Mutating a minibinder against a four-helix bundle protein

The target was a four-helix bundle protein from the PVC group.

Target sequence: MNTFEDLECYMLARKLRKEVSLFCKTLPREEEYRLKDQIIRSSRSITANIAEGYGRHHHQENIQFCRTARGSLTETLEHLNVALDEEYLTAEVYGTLRVLLEDAWKVLNGYISYLKRCAANGVPDN

Starting binder sequence: MTDEERLEELRRKMDDVTRRLKEELPDVDADAVWSGADDGEDDDDEPPISEELLEAYASVFFVR

The two are predicted to dock like this:
């Protein structure tokens, strides 16, 4: 069955979610209901919104959910910046997470552009 | 296929789309596709593209 799981932007966002989750296991206990909670929520929101948009009938609804997912990507970046500033991340680990996030960001932007082109070309809705 | 190989193939597909966009729509900043700079409030006037370009686009976003 072909689902949102076959989307490249979903696969990259899912990989980011997994890597962030692994990082979060190293956070001190004082962050459990602070930074840890925030970054887990934002990173899970990325994949959730991509999946929900895919399940919508109209391209325009899909696009709007993908825009929300893009907002959750930038929110996750801000949380990683906080982790770097608080020295919970080394510059090296931050850099690898940032590259993955940027790859997800580029592909999600391209997917939004693709959906707009589908609408303009009269490609049938899902 | 390794994750590194998949990512390199993805990047090649993205470069192909960028090249084709520049050829077909020379007045559009094709690199803005990947930065999101082309996604604004007045973007519902997108010009249509060829079926070949749309297929190249689709190949980026859907894993075989």
């Amino acid at each position: 069955m072909n689902t949102f799981e076959d989307l490249e932007c979903y696969m990259l966002a899912r990989k980011l979610r997994k890597e962030v989750s692994l990082f979060c296991k190293t956070l001190p206990r004082e962050e459990e209901y602070r930074l840890k909670d925030q970054i887990i929520r934002s990173s899970r929101s990325i994949t959730a919104n991509i999946a929900e948009g895919y399940g919508r009938h109209h391209h325009q609804e899909n696009i709007q959910f993908c825009r929300t997912a893009r907002g959750s990507l930038t929110e996750t970046l801000e949380h990683l910046n906080v982790a770097l500033d608080e020295e919970y991340l080394t510059a090296e680990v931050y850099g690898t997470l940032r590259v993955l996030l940027e790859d997800a960001w580029k592909v999600l932007n391209g997917y939004i552009s693709y959906l707009k082109r589908c609408a303009a070309n009269g490609v049938p809705d899902n | 296929m390794t994750d590194e190989e998949r990512l390199e193939e993805l990047r090649r597909k993205m470069d192909d789309v960028t090249r084709r966009l520049k050829e077909e729509l020379p007045d559009v900043d094709a690199d803005a596709v990947w930065s999101g700079a082309d996604d604004g409030e007045d973007d519902d006037d997108e010009p249509p593209i060829s079926e070949e370009l749309l297929e190249a686009y689709a190949s980026v976003f859907f894993v075989r």

All structures and outcomes here are computed predictions, and none was measured in an experiment.

Mutant 1. S35T left the modelled interaction about as strong as in the starting design, which remained the parent. Binder Ser35, in helix 2, made a hydrogen bond involving backbone with target Asn109. Threonine, which adds only a methyl group, preserved that bond.

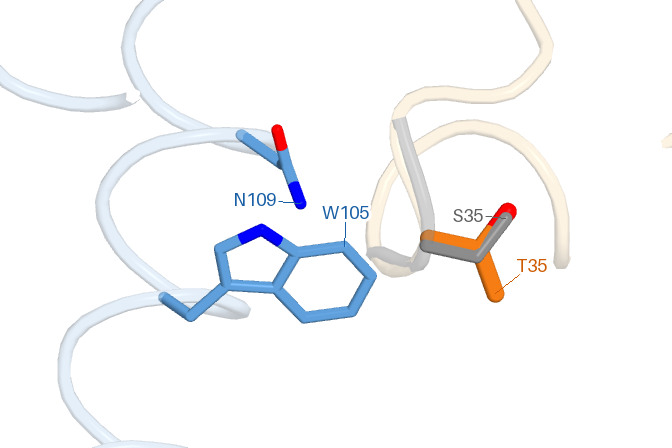
S35T beside target Trp105 and Asn109, with the old side chain in gray, the new one in orange and target residues in blue. These views use one predicted model apiece and draw its polar contacts as dashes; some don't hold up in repeat predictions, and the text doesn't count them.

Mutant 2. E46Y+I49M+F62W made no appreciable difference to predicted binding and was set aside. In the binder's loops, Tyr46 traded a salt bridge with target Arg117 for wider packing and a hydrogen bond to target Lys116, while Trp62 gained contact with target Asp6 and Tyr111. Met49 lost the backbone hydrogen bond to target Asn121, so gains and losses may have cancelled.

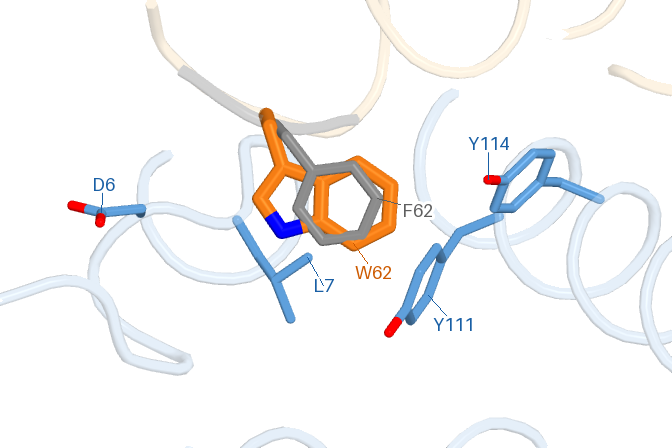
F62W with target Asp6, Leu7, Tyr111 and Tyr114.

Mutant 3. W34F weakened the modelled interaction and was dropped. Binder Trp34, in helix 2, lay against target Lys106 and Gly110 and made a backbone hydrogen bond to Asn109. Phenylalanine kept all of these, so the contacts alone did not explain the loss. Glycine leaves a helix surface open, and the larger indole ring may have covered it better.

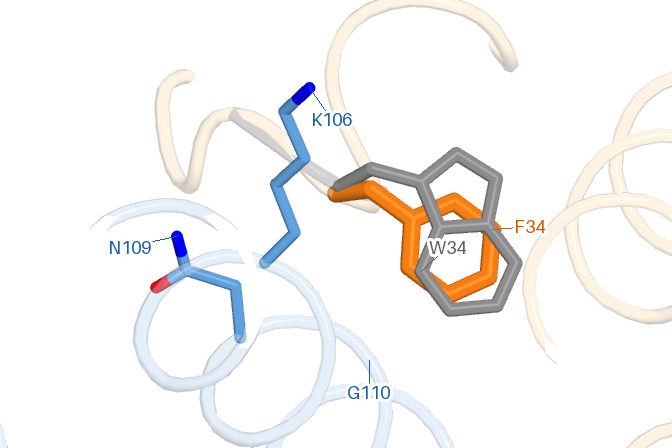
W34F with target Lys106, Asn109 and Gly110.

Mutant 4. With D3N+M14Q+L21E, the modelled interaction became much weaker, and the parent stayed. In binder helix 1, neutral Asn3 lost the salt bridge to target Lys15, and Gln14 put a polar group near target Val107. Binder Glu21 gained a salt bridge to target Arg117, which evidently did not compensate, although no single mutation could be blamed.

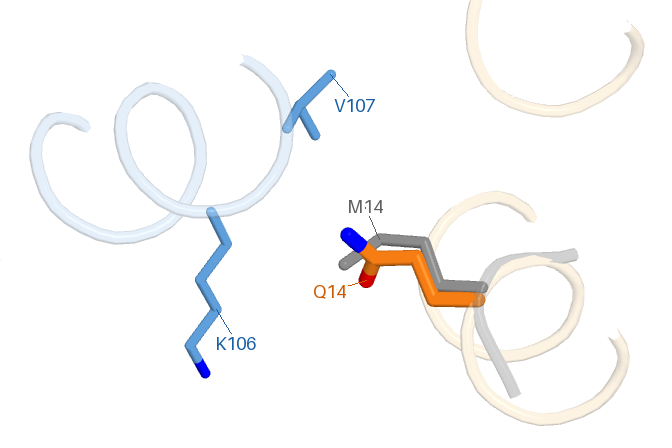
M14Q near target Lys106 and Val107.

Mutant 5. L25G+S35A+F62M sharply weakened predicted binding and was discarded. Binder Gly25 lost a glancing loop contact with target Arg117, and Ala35 lost the hydrogen bond to target Asn109. Binder Met62 still met target Leu7 but no longer rested on Tyr114. Lost aromatic packing, the missing bond or a more flexible loop could each have contributed.

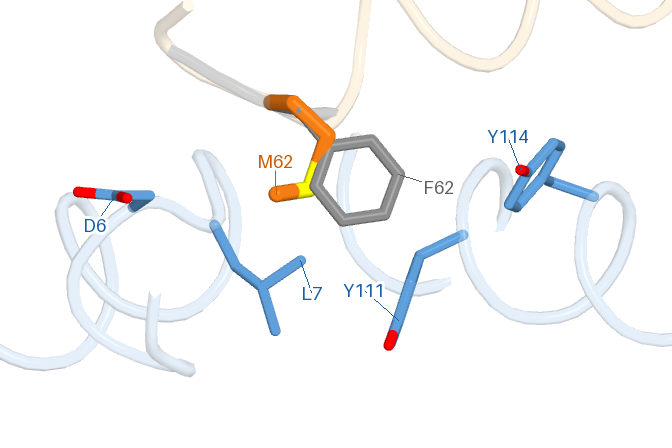
F62M with target Asp6, Leu7, Tyr111 and Tyr114.

Mutant 6. After P48A, the modelled interaction was essentially unchanged, so the parent was retained. Binder Pro48, in the loop before helix 3, only grazed target Ala120 and Asn121, and alanine still brushed Asn121. There seemed to be little contact to lose.

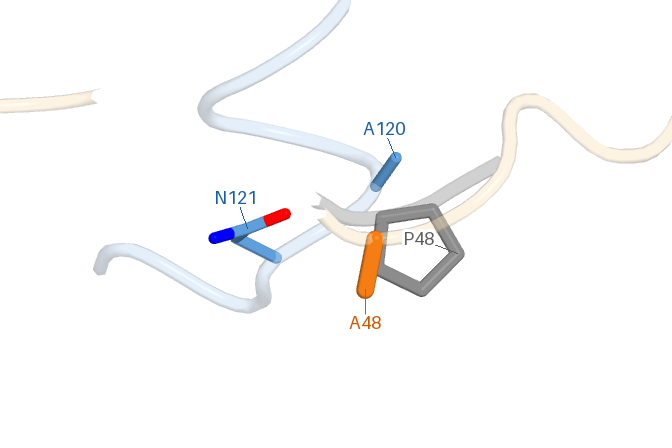
P48A near target Ala120 and Asn121.

Mutant 7. W34Y gave a weaker modelled interaction and was not kept. Like phenylalanine, tyrosine preserved this helix 2 position's contacts with target Lys106, Asn109 and Gly110. Elsewhere, binder Pro47 lost its backbone hydrogen bond to target Arg117. That both smaller rings fell short suggested that tryptophan's size or shape mattered beyond its being aromatic.

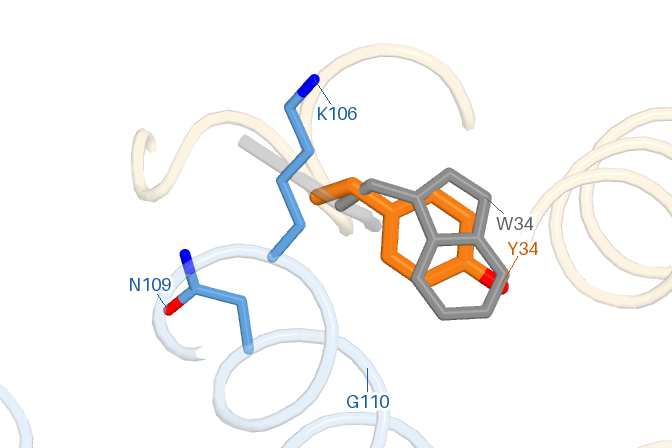
W34Y with target Lys106, Asn109 and Gly110.

Mutant 8. Y57F strengthened the modelled interaction, and this mutant became the parent. Binder Tyr57, in helix 3, had leaned on target Tyr114 and hydrogen-bonded to Ser113. Phenylalanine kept the ring contact without the bond, and binder Leu54 gained contact with target Asn121. A hydroxyl must shed water to enter an interface, and this one's hydrogen bond may not have repaid that cost.

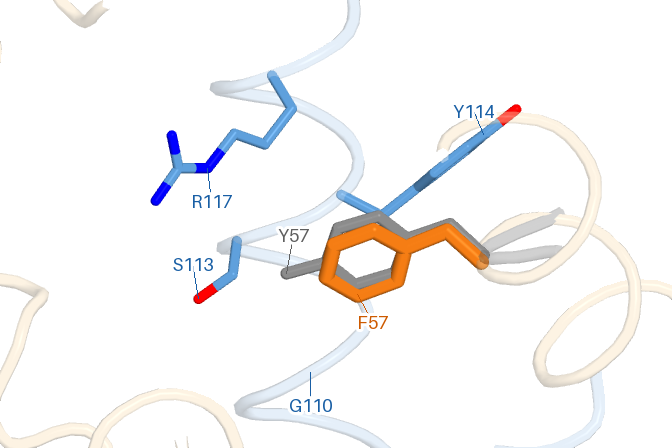
Y57F with target Gly110, Ser113, Tyr114 and Arg117.

Mutant 9. S35T, now on the Phe57 parent, left predicted binding level and was not adopted. Serine and threonine again made the same backbone hydrogen bond from helix 2 to target Asn109, and no other contact changed.

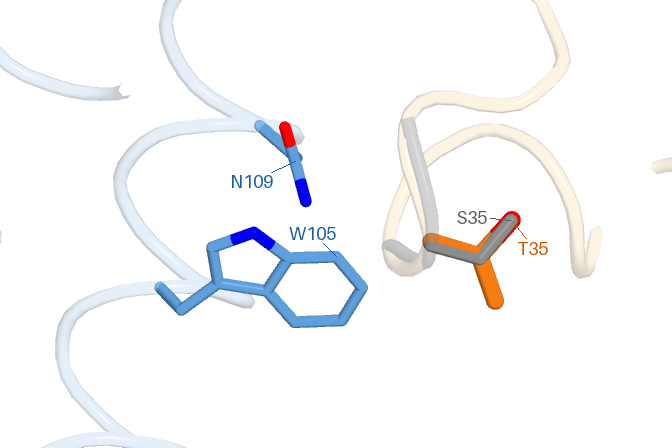
S35T beside target Trp105 and Asn109.

Mutant 10. The modelled interaction held steady with P48V, and the parent stayed. Valine skimmed target Ala120 and Asn121 just as proline had. Its neighbour in the binder loop, Pro47, lost a backbone hydrogen bond to target Arg117 at no evident cost.

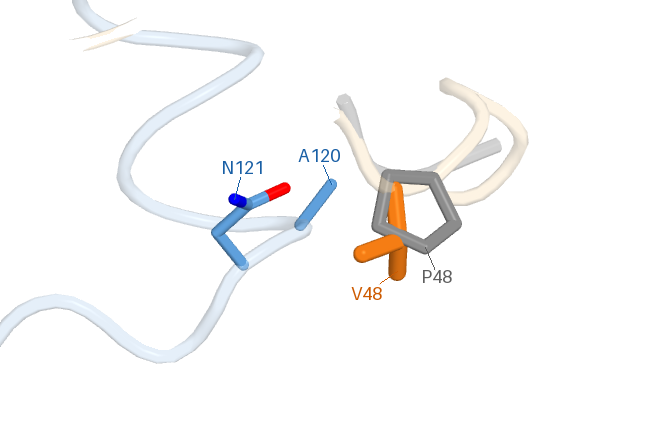
P48V near target Ala120 and Asn121.

Mutant 11. E4L had no clear effect on predicted binding and was left behind. Neither glutamate nor leucine at this helix 1 position made lasting contact with the target, so the added hydrophobic surface presumably had nothing to bury itself against.

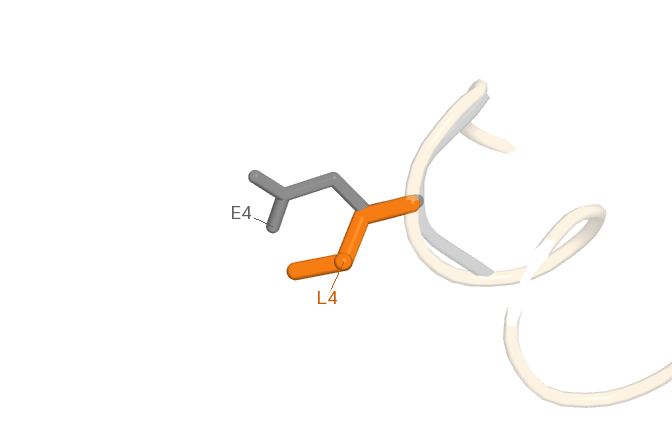
E4L, with no target residue close enough to be drawn.

Mutant 12. M14R+W34F+S35T made the modelled interaction much weaker and was rejected. In binder helix 1, Met14 had touched target Val107, whereas arginine formed a salt bridge with target Asp103 but sat near the like charge of Lys106. Binder Phe34 and Thr35 kept their positions' contacts, while Val33 lost its backbone bond to target Gly110. W34F had already been unfavorable alone, so charge repulsion was only a possible further cause.

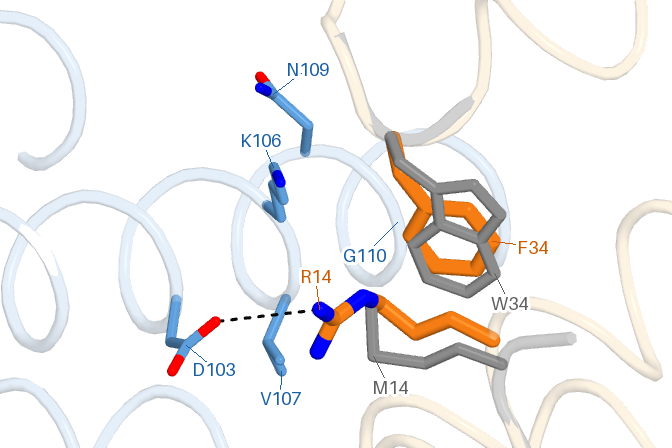
W34F and M14R with target Asp103, Lys106, Val107, Asn109 and Gly110.

Mutant 13. D3E+S35T+E46A made the modelled interaction stronger, and all three mutations joined Y57F in the parent. Binder Glu3 kept the salt bridge to target Lys15, and Thr35 kept the bond to target Asn109. In the loop, Ala46 gave up salt bridges to target Lys116 and Arg117, while binder Phe57 gained contact with target Ser113. Exposed salt bridges often contribute little, but the contacts did not clearly explain the gain, and only S35T had been tried alone.

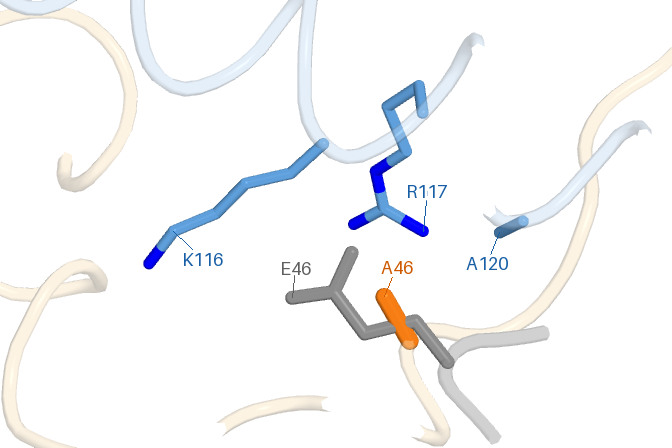
E46A near target Lys116, Arg117 and Ala120.

Mutant 14. Predicted binding fell steeply with L10H, which was dropped. Binder Leu10, in helix 1, had lain against target Glu8 and Val107, but histidine reached only Glu8. Binder Met14 also lost contact with target Val107, and binder Arg11 lost its salt bridge to target Asp103. The polar ring probably suited this hydrophobic spot poorly and disturbed its neighbours.

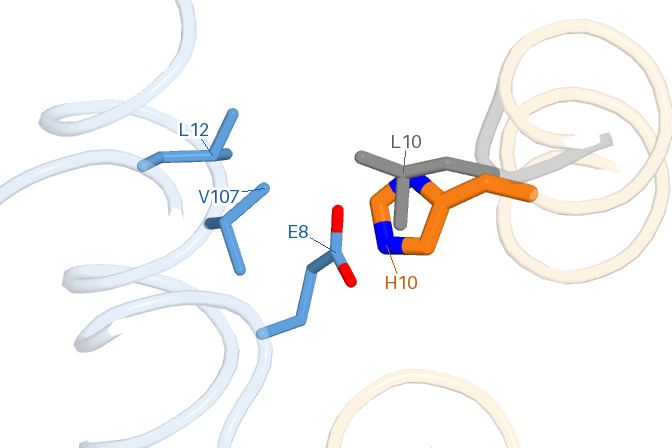
L10H with target Glu8, Leu12 and Val107.

Mutant 15. P47E+I49V+A58P greatly weakened the modelled interaction and was not carried forward. In the binder loop, Glu47 and Val49 kept their backbone hydrogen bonds, but neither nestled against target Arg117 as before. Binder Pro58 still touched target Tyr114, yet proline lacks the amide hydrogen a helix uses and may have strained helix 3. These effects could not be separated.

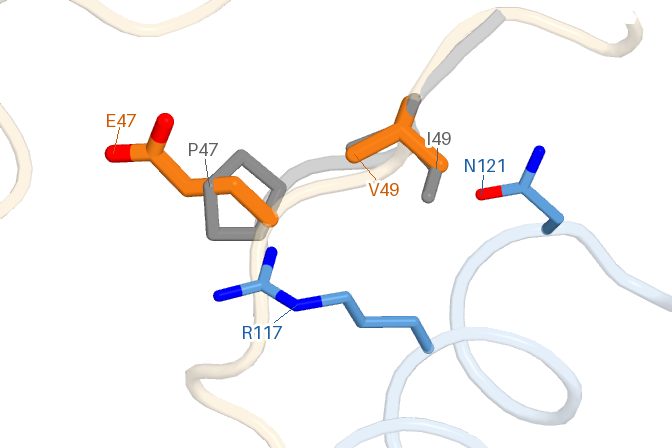
I49V and P47E with target Arg117 and Asn121.

Mutant 16. W34F, tried on the current parent, left the modelled interaction much weaker, and tryptophan stayed. Contacts with target Lys106, Asn109 and Gly110 again survived, but binder Val33 and Asp38 both lost their hold on target Ser113. The larger ring may have helped to seat the surrounding segment.

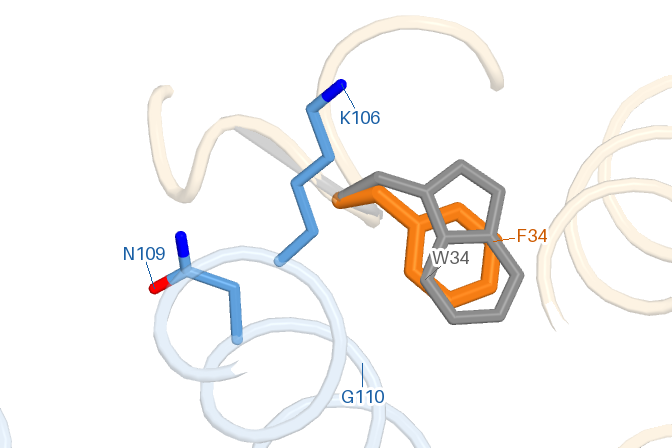
W34F with target Lys106, Asn109 and Gly110.

Mutant 17. L7R+V60N+F61H produced far weaker predicted binding and was discarded. In binder helix 1, Arg7 gained a salt bridge to target Asp103 as binder Arg11 lost its own. In helix 3, Asn60 only brushed target Glu8, as valine had, and His61 hydrogen-bonded to the backbone of target Gly110 but lost Val107. Polarity in a largely hydrophobic patch may have been costly, though F61H was not tested alone.

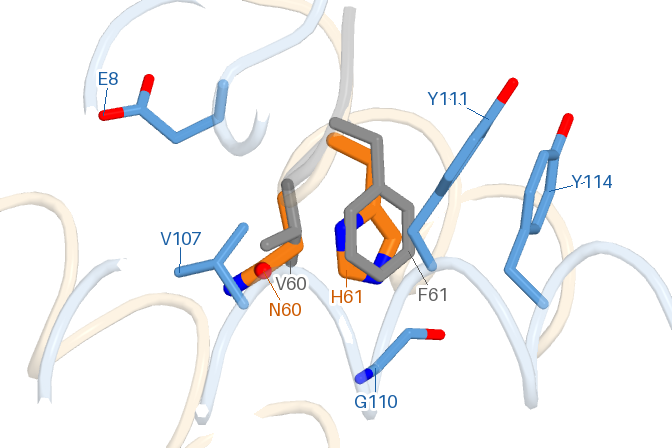
F61H and V60N with target Glu8, Val107, Gly110, Tyr111 and Tyr114.

Mutant 18. With F61M, the modelled interaction grew stronger, giving a new parent. Methionine in helix 3 kept the backbone bond to target Glu8 and the packing against Gly110, Tyr111 and Tyr114, though it and binder Leu10 lost contact with target Val107. Binder Phe57 now reached target Gly110, and binder Asp38 made a backbone hydrogen bond to target Lys116. A flexible, nonpolar side chain may have let the binder settle more closely.

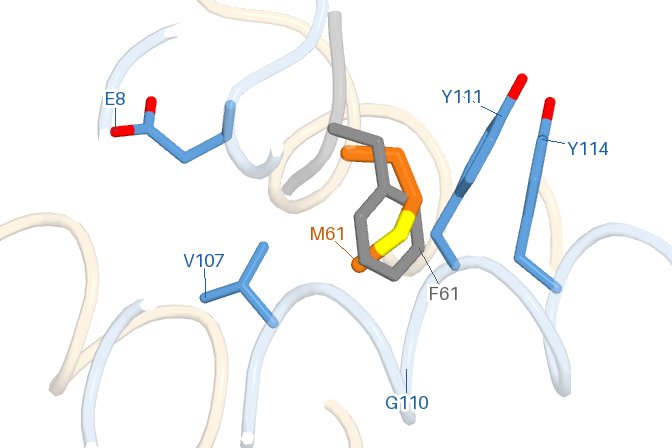
F61M with target Glu8, Val107, Gly110, Tyr111 and Tyr114.

Mutant 19. D43P left the modelled interaction much as it was and was not kept. In this parent, binder Asp43 only grazed target Gln60, and proline did the same. A loosely engaged loop position could plausibly accept proline's restricted backbone.

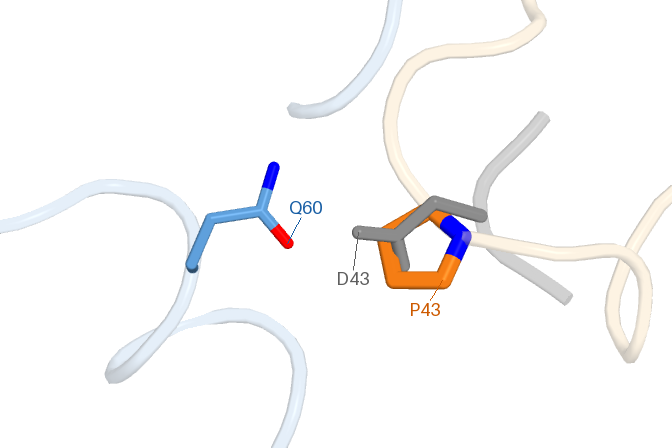
D43P near target Gln60.

The best design was mutant 18, which carried D3E+S35T+E46A+Y57F+F61M. Its modelled interaction was much stronger than that of the starting design, and its interface was predicted with confidence.

Final binder sequence: MTEEERLEELRRKMDDVTRRLKEELPDVDADAVWTGADDGEDDDDAPPISEELLEAFASVMFVR

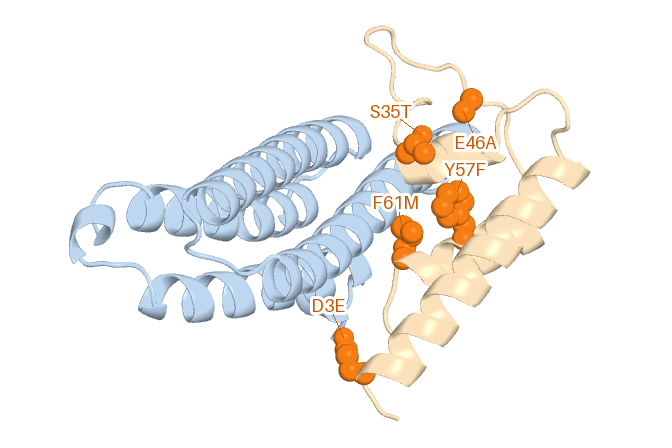
The final complex, with the target in pale blue, the binder in pale orange and side chains that differ from the start as orange spheres.

The predictions favored nonpolar cover over the target helix around Gly110, Tyr111 and Tyr114. On the binder, this meant tryptophan at 34, phenylalanine rather than tyrosine at 57, and methionine rather than phenylalanine at 61. Leucine was also preferred to histidine at 10, beside target Glu8. Single mutations supported each of these choices. Evidence for keeping binder Met14, Pro47, Ile49, Ala58 and Phe62 came only from combined mutations and was less certain.

Around this core, the favored design matched the target's charges: binder Glu3 paired with target Lys15, binder Arg6 and Arg11 with target Glu8 and Asp103, and binder Asp39 with target Arg67, Arg70 and Lys116. Backbone hydrogen bonds tied helix 2 to target Asn109 and Gly110, and the binder's C-terminal end to target Asp6 and Glu8. Binder positions 4, 43 and 48 tolerated the substitutions tried, position 35 accepted serine or threonine, and position 46 needed no charge.

The predictions argued against smaller rings at binder position 34 and histidine at 10 and, more tentatively, against polar residues at 14 or 61 and proline within helix 3. They favored well-fitted nonpolar side chains at the centre of the interface over extra hydrogen bonds or salt bridges.